# Fitting a minibinder to a Gracilibacillus SLAP domain-containing protein

The site on this Gracilibacillus SLAP domain-containing protein mixes three kinds of chemistry. Aromatic and aliphatic side chains offer nonpolar surface, exposed backbone offers hydrogen bonds, and acidic and basic residues lie among them. A binder has to cover the nonpolar surface while compensating the polar groups that it takes out of water.

The target sequence is: MQTLVLEEAWERTISEQDHQDIITIFNKTKEARKKIIPIRSAFNHRDDLLITVLLHNFADTKLDLRNVTIQLLQEDETLATQHFQDNRLLLDPATSMPWTFIFPENSYSSLENFDKHSYQMIMIP

The starting minibinder, of 65 residues, is: NIERVRYLGDDNYEVVKAEEYYIKNEDSDDPDDDMYLYKYTLRNKKTGEERVISFPVPASQILKQ

Backbone model:
Amino acid sequence: MQTLVLEEAWERTISEQDHQDIITIFNKTKEARKKIIPIRSAFNHRDDLLITVLLHNFADTKLDLRNVTIQLLQEDETLATQHFQDNRLLLDPATSMPWTFIFPENSYSSLENFDKHSYQMIMIP
Amino acid sequence: NIERVRYLGDDNYEVVKAEEYYIKNEDSDDPDDDMYLYKYTLRNKKTGEERVISFPVPASQILKQ
């Protein structure tokens, strides 16, 4: 049975409303086959693109994302590619976890037409 | 500062407050294990209701810039 886990700092810092939003998305998607579920996105004051997703590990083995390359795509166009290294991004079997990936301004093409509803993230080992 | 922040969700909301906090991981000496918390207060343009959203971002993604 799939389990939702929040990284320690996430649990201490997010609001109750944010927590409920994540639970809702988890319950809607925990039996789907899609591994990366968009939750929300924004540009910060430095024009960095913040994308929060729910990651699903549906396997019965650990999913190791501690050194992962993420490709952000829209309509077959690569918008950004970034390498992420974080020791905390290791998902136990049958475990889902929210995570935010940042794409600095210098890492992406013009995002005037960025569509939060149609982008894809691809994990590249 | 607040004018550059753009929430990419429901168009009925506007950002009325933007906060940034650094969250130290007290169990680690590695600053990459810390977090930045971007916290935005949104106001519904039609109703005036406010809600808070946040983006916890691993410091590892920022400190490497």
């Amino acid at each position: 049975m799939q389990t939702l886990v929040l990284e320690e700092a996430w649990e201490r810092t997010i609001s109750e409303q944010d927590h409920q939003d994540i639970i809702t998305i988890f319950n809607k998607t925990k039996e789907a086959r899609k591994k990366i579920i968009p939750i929300r996105s924004a540009f910060n004051h430095r024009d960095d693109l913040l994308i929060t997703v729910l990651l699903h590990n549906f396997a019965d083995t650990k999913l190791d994302l501690r050194n992962v390359t993420i490709q952000l795509l829209q309509e077959d166009e690569t918008l950004a590619t970034q390498h992420f290294q974080d020791n905390r991004l290791l998902l136990d079997p049958a475990t889902s976890m929210p995570w935010t990936f940042i794409f600095p301004e210098n890492s992406y093409s013009s995002l005037e037409n960025f569509d939060k509803h149609s982008y894809q993230m691809i994990m590249i080992p | 500062n607040i004018e550059r922040v753009r929430y990419l969700g429901d168009d009925n909301y506007e950002v009325v407050k933007a906060e940034e906090y650094y969250i130290k991981n007290e169990d680690s000496d590695d600053p990459d294990d810390d977090m930045y918390l971007y916290k935005y207060t949104l106001r519904n343009k039609k109703t005036g209701e406010e809600r808070v959203i946040s983006f916890p971002v691993p410091a590892s993604q920022i400190l490497k810039q």

At the outset, an early binder loop pairs its backbone with target S41 and F43, the third strand crosses the site near target L50 and T100, and a short helix meets target F84 and I102. Each step is compared with the reference, the best design so far. Every structure and binding effect described here is computed, not measured.

## Step 1: L8Y and R51F

If L8Y and R51F are made, binding to the target is predicted to be poorer. In the early loop, binder L8 lies against target S41, A42, F43 and F114. Tyrosine keeps the backbone pairing with S41 and both aromatic neighbours, but gives up the other packing and a backbone hydrogen bond to target K116. On the third strand, R51F trades a salt bridge with target D21 for a ring with no lasting partner. Either edit could be responsible.

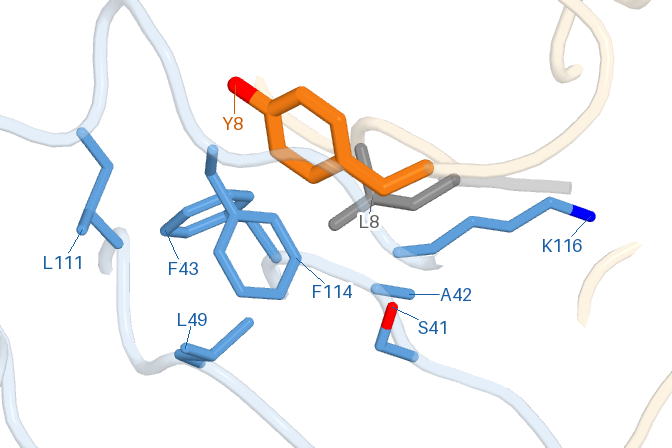
L8Y, with the old side chain gray, the new one orange and target residues, including S41, F43 and F114, blue. Here and below, any dashes link polar atoms that lie close in one sampled model; the text follows the consensus of the predictions, so the two can differ.

## Step 2: N1Y and S54H

The modelled grip of the N1Y and S54H variant on the target loosens. The binder's first residue only grazes target H45 in either form. On the third strand, S54 hydrogen-bonds to target D18 through both backbone and side chain. Histidine adds packing against target I14, S15 and D18 but loses the backbone bond. Its bulk may disturb the seating of the strand, although the edit is not tested alone.

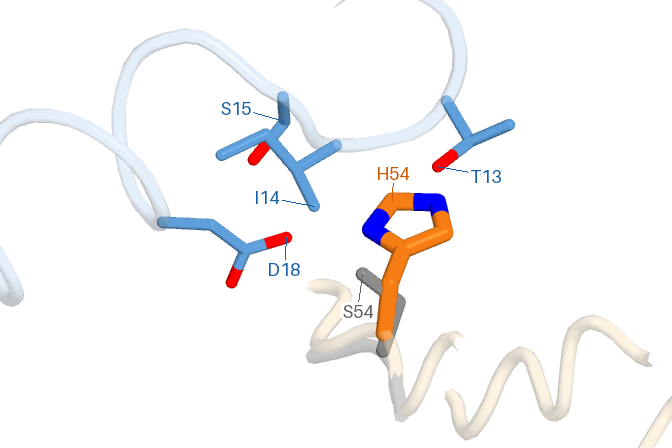
S54H beside target T13, I14, S15 and D18.

## Step 3: I53E

The I53E variant is predicted to lose affinity. Binder I53, on the third strand, rests against target R40. Glutamate keeps that contact and adds a salt bridge, but the nearby bridge from binder R51 to target D21 disappears, as does a hydrogen bond from binder K64 to target Q85. The new ion pair may not repay the cost of stripping water from a carboxylate.

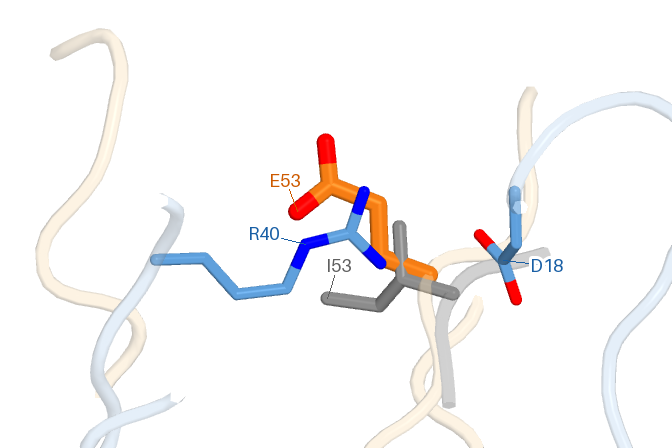
I53E beside target D18 and R40.

## Step 4: F55V

Against the target, the F55V variant is expected to perform worse than the reference. Binder F55 reaches from the third strand across target R40, S41, A42 and L50. Valine touches only L50 and T100, and the early loop also loses contacts. The likely explanation is that a small branched side chain cannot cover the surface that the ring spans.

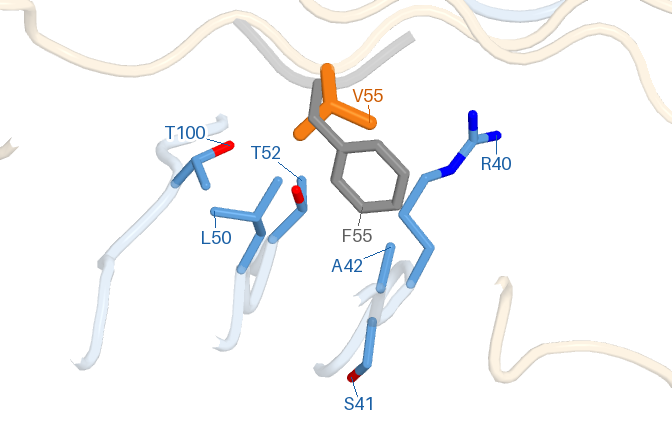
F55V among target R40, S41, A42, L50, T52 and T100.

## Step 5: L8G and L37V

With L8G and L37V, predicted binding is comparable, and the reference stands. On the second strand, valine meets target T13 as leucine does. Glycine gives up the contacts of binder L8, and the loop rearranges: binder R4 leaves target H45 and D47 to pair its backbone with F43, while binder E3 settles against target N44 and H45. This alternative seating may offset the missing leucine.

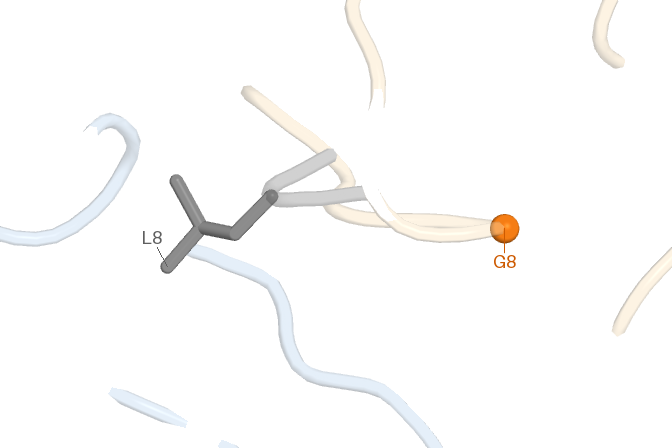
L8G, with the old binder laid onto the new pose.

## Step 6: E26K and P56I

The predicted grip of the E26K and P56I variant tightens. Binder E26, in a loop, has no stable partner, whereas lysine lies along target E8 and R12. An unfavourable approach of binder D27 to E8 also disappears. On the third strand, isoleucine retains proline's contact with target W10 and its backbone hydrogen bond to T100, though not its contact with I14.

Binder K24 gains a backbone hydrogen bond to target R12, and binder M35 reaches target E7 and W99, while the salt bridge from binder E20 to target R46 is lost. A better charge match near E8 is plausible, but neither edit can claim the gain alone. Both are carried forward in the new reference.

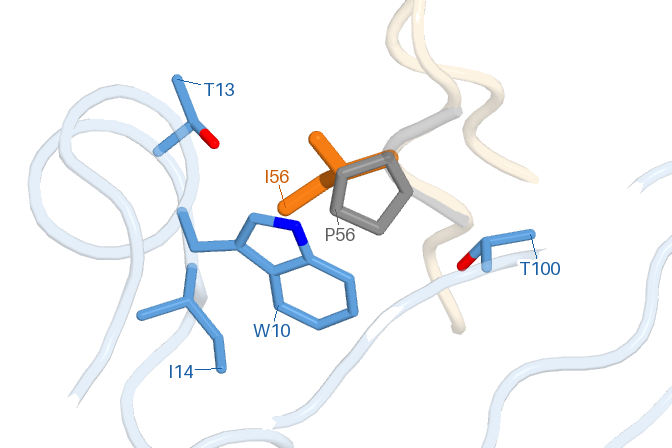
P56I beside target W10, T13, I14 and T100.

## Step 7: Y38W

The Y38W variant keeps its computed affinity and is not adopted. Binder Y38, on the second strand, touches target L50. Tryptophan preserves this contact and extends to H45, while a salt bridge from binder D11 to target K116 is lost. Either aromatic ring appears adequate here.

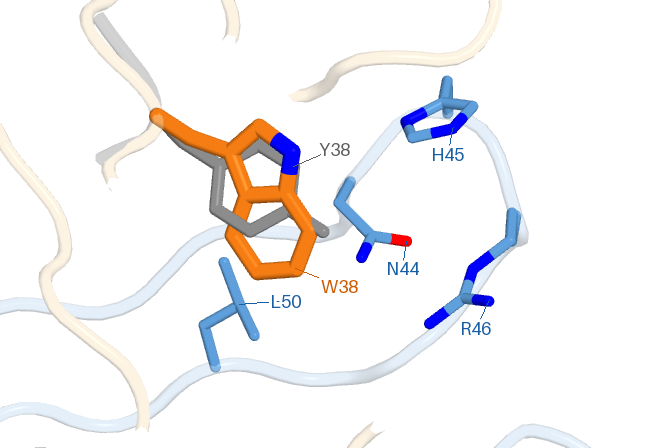
Y38W beside target N44, H45, R46 and L50.

## Step 8: Q61E

Against the target, the Q61E variant is predicted to outperform the reference. In the binder's helix, Q61 lies against target F84 and I102 and hydrogen-bonds to the backbone of T100 and I102. Glutamate keeps the packing but loses those bonds, consistent with the removal of an amide donor.

Elsewhere, binder L8, M35 and L37 gain contacts with target K116, R88 and T13, respectively. The binder may settle differently as a whole, but the local contacts do not explain the improvement. Q61E joins E26K and P56I in the reference.

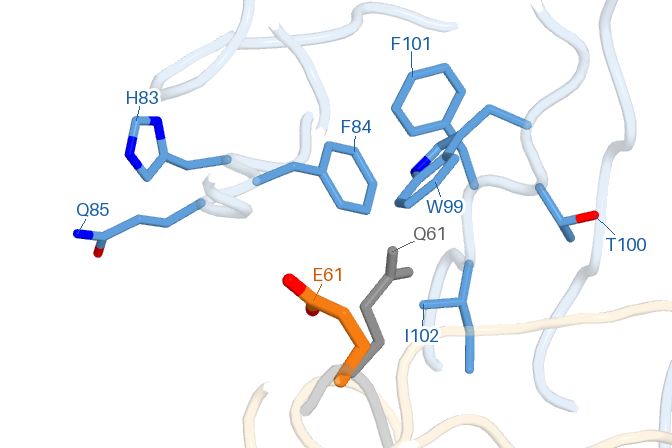
Q61E with target residues including F84, T100 and I102.

## Step 9: R4Y and S54I

If R4Y and S54I are made, binding is expected to be poorer. Binder R4, in the early loop, lies against target H45, hydrogen-bonds to its backbone and forms a salt bridge with D47. Tyrosine retains only the packing. At binder position 54, isoleucine touches target I14, and the backbone hydrogen bond moves from target D18 to R40. Both edits remove a polar link to an aspartate, and either loss could matter.

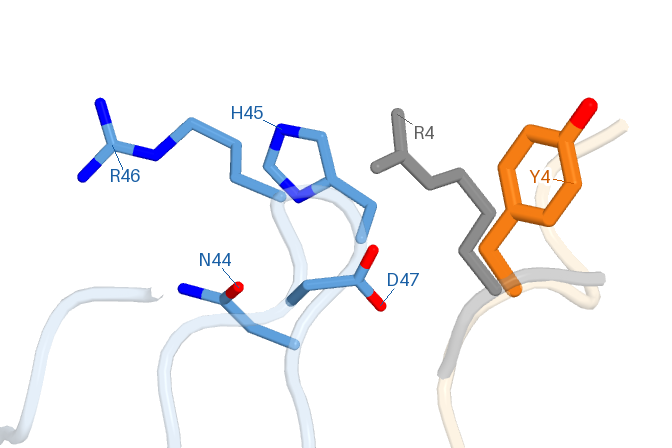
R4Y beside target N44, H45, R46 and D47.

## Step 10: R4P and R6E

The computed grip of the R4P and R6E variant loosens. Proline makes none of the contacts of binder R4, and glutamate merely brushes target F43, where R6 both packs and pairs its backbone. Binder V5 also leaves target H45. Proline restricts the backbone and the two edits make the loop more negative near target D47, which together may lift it from the surface.

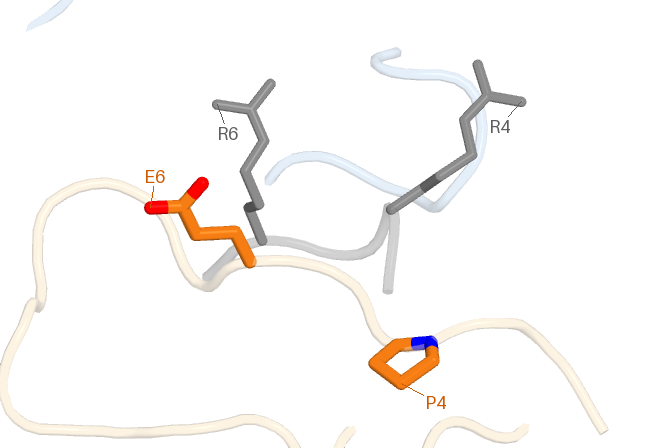
R4P and R6E, with the old binder laid onto the new pose.

## Step 11: R4Y and N25Y

The R4Y and N25Y variant loses predicted affinity. Tyrosine at binder position 4 again forfeits the polar bonds to target H45 and D47. Binder N25, a loop residue that only skims the surface, becomes a tyrosine that hydrogen-bonds to target E7 and lies against E7, E8 and R88. Suspicion falls on R4Y, which is shared with step 9, although neither step isolates it.

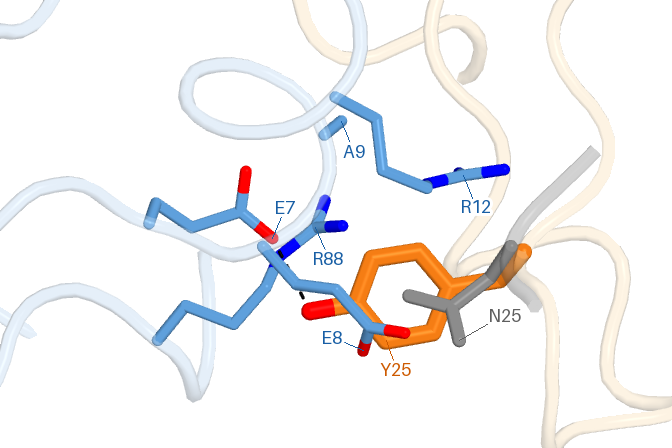
N25Y among target E7, E8, A9, R12 and R88.

## Step 12: I23T

The I23T variant is modelled to perform on par with the reference, which stays unchanged. Binder I23, on the first strand, rests on target T13, whereas threonine hydrogen-bonds to target R12. Exchanging a small packing contact for a polar one appears to be an even trade.

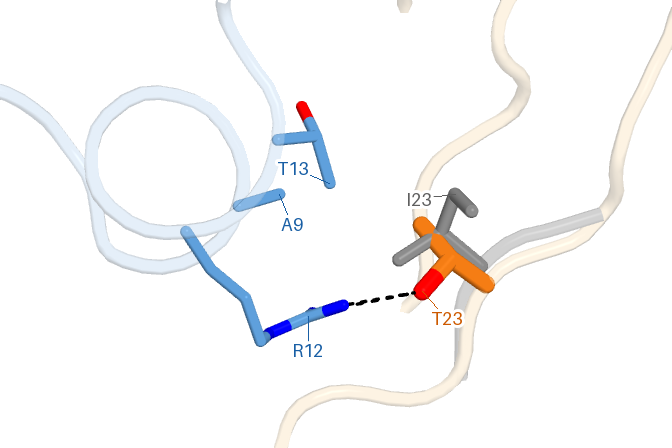
I23T beside target A9, R12 and T13.

## Step 13: L8W and G9S

If L8W and G9S are made, binding is predicted to be comparable, and neither is retained. Tryptophan keeps the loop's backbone pairing with target S41, leaves A42 and reaches L49 and L111. Serine adds hydrogen bonds to S41. The richer contacts bring no evident advantage, perhaps because ordering the loop and displacing water cost as much as they return.

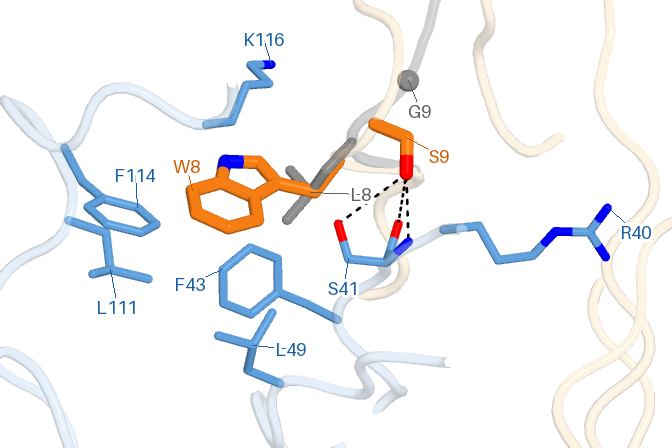
L8W and G9S with target residues including S41, F43, L49, L111 and F114.

## Step 14: K64P

The predicted grip of the K64P variant neither tightens nor loosens, and the reference stands. Binder K64, at the end of the helix, scarcely reaches target H83, and proline has no persistent contact. Binder I56 loses its backbone bond to target T100, and binder V57 its contact with target I102, without apparent cost. Proline usually disrupts a helix, but so near the terminus there may be little to disrupt.

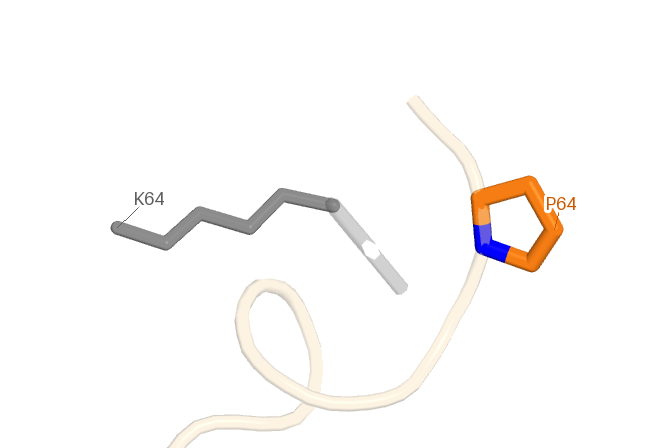
K64P, with the old binder laid onto the new pose.

## Step 15: K64R

The K64R variant is expected to keep its affinity and is not carried forward. Arginine preserves the charge and makes only glancing contact with target Q82 and H83. Together with the proline result, this suggests that the side chain contributes little.

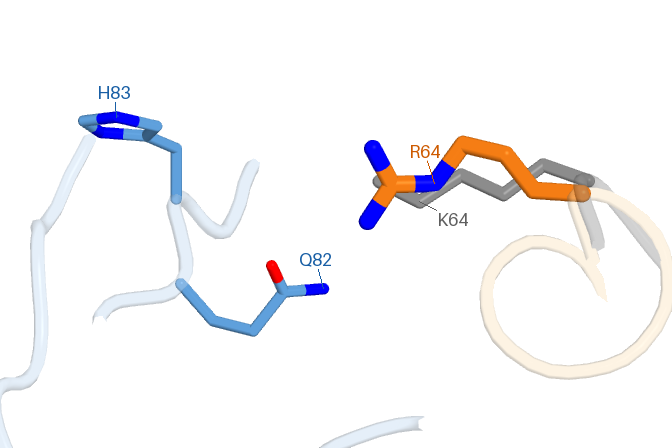
K64R near target Q82 and H83.

## Step 16: E20D

Against the target, the E20D variant is predicted to match the reference, which is kept. Binder E20, on the first strand, now only grazes target H45, and aspartate does the same. Shortening a side chain with no firm partner probably costs little.

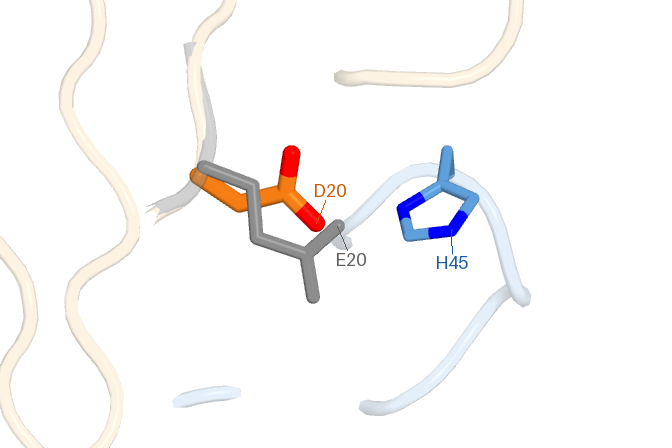
E20D near target H45.

## Step 17: E20L and R51Q

With E20L and R51Q, computed binding is comparable, and neither edit is adopted. Leucine remains at the fringe of target H45. Glutamine at binder position 51 removes both a salt bridge with target D21 and a close approach to the like-charged target R40. The lost attraction and the relieved repulsion may roughly cancel.

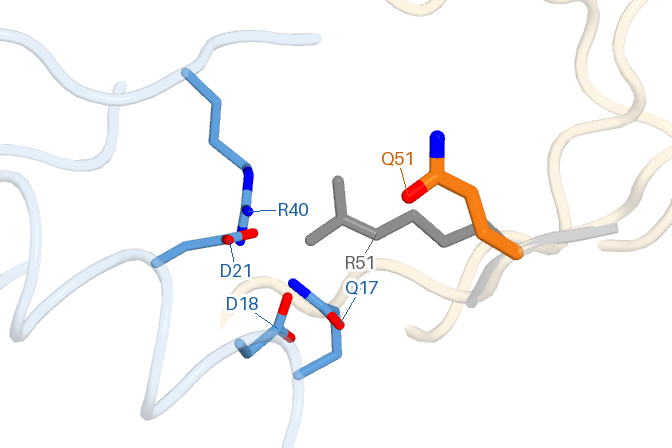
R51Q near target Q17, D18, D21 and R40.

## The design with E26K, P56I and Q61E

The best design overall is the reference established in step 8. It is predicted to bind better than the starting design, and its interface is modelled with confidence.

Its sequence is: NIERVRYLGDDNYEVVKAEEYYIKNKDSDDPDDDMYLYKYTLRNKKTGEERVISFIVPASEILKQ

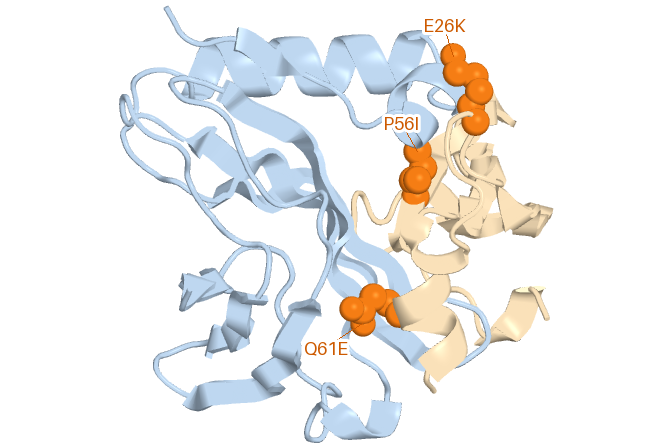
The final complex, with the target pale blue, the binder pale orange and the side chains changed by E26K, P56I and Q61E as orange spheres.

## What this target wants from a binder

The predictions favour a largely nonpolar third strand. The clearest evidence supports an aromatic ring at binder position 55, over target A42 and L50, and an aliphatic side chain at 53, against target R40. They also favour lysine at 26, beside target E8, together with isoleucine at 56, against target W10, although these are tested only as a pair. Glutamate is preferred to glutamine at binder position 61, for reasons that remain unclear.

Paired edits give weaker support for keeping a small polar serine at binder position 54, near target D18, and arginines at 4 and 6, along target F43 to D47. Every variant that replaces R4 is predicted to bind worse, yet its usual contacts can give way to others when the loop rearranges. Binder positions 8, 9, 20, 23, 37, 38, 51 and 64 each accept at least one replacement, alone or in a pair, with little predicted change.

The predictions argue against shrinking F55, placing an acid at 53, combining L8Y with R51F and, less certainly, enlarging S54 or removing the early loop's arginines. On this surface, an added contact or salt bridge does not by itself imply better predicted binding.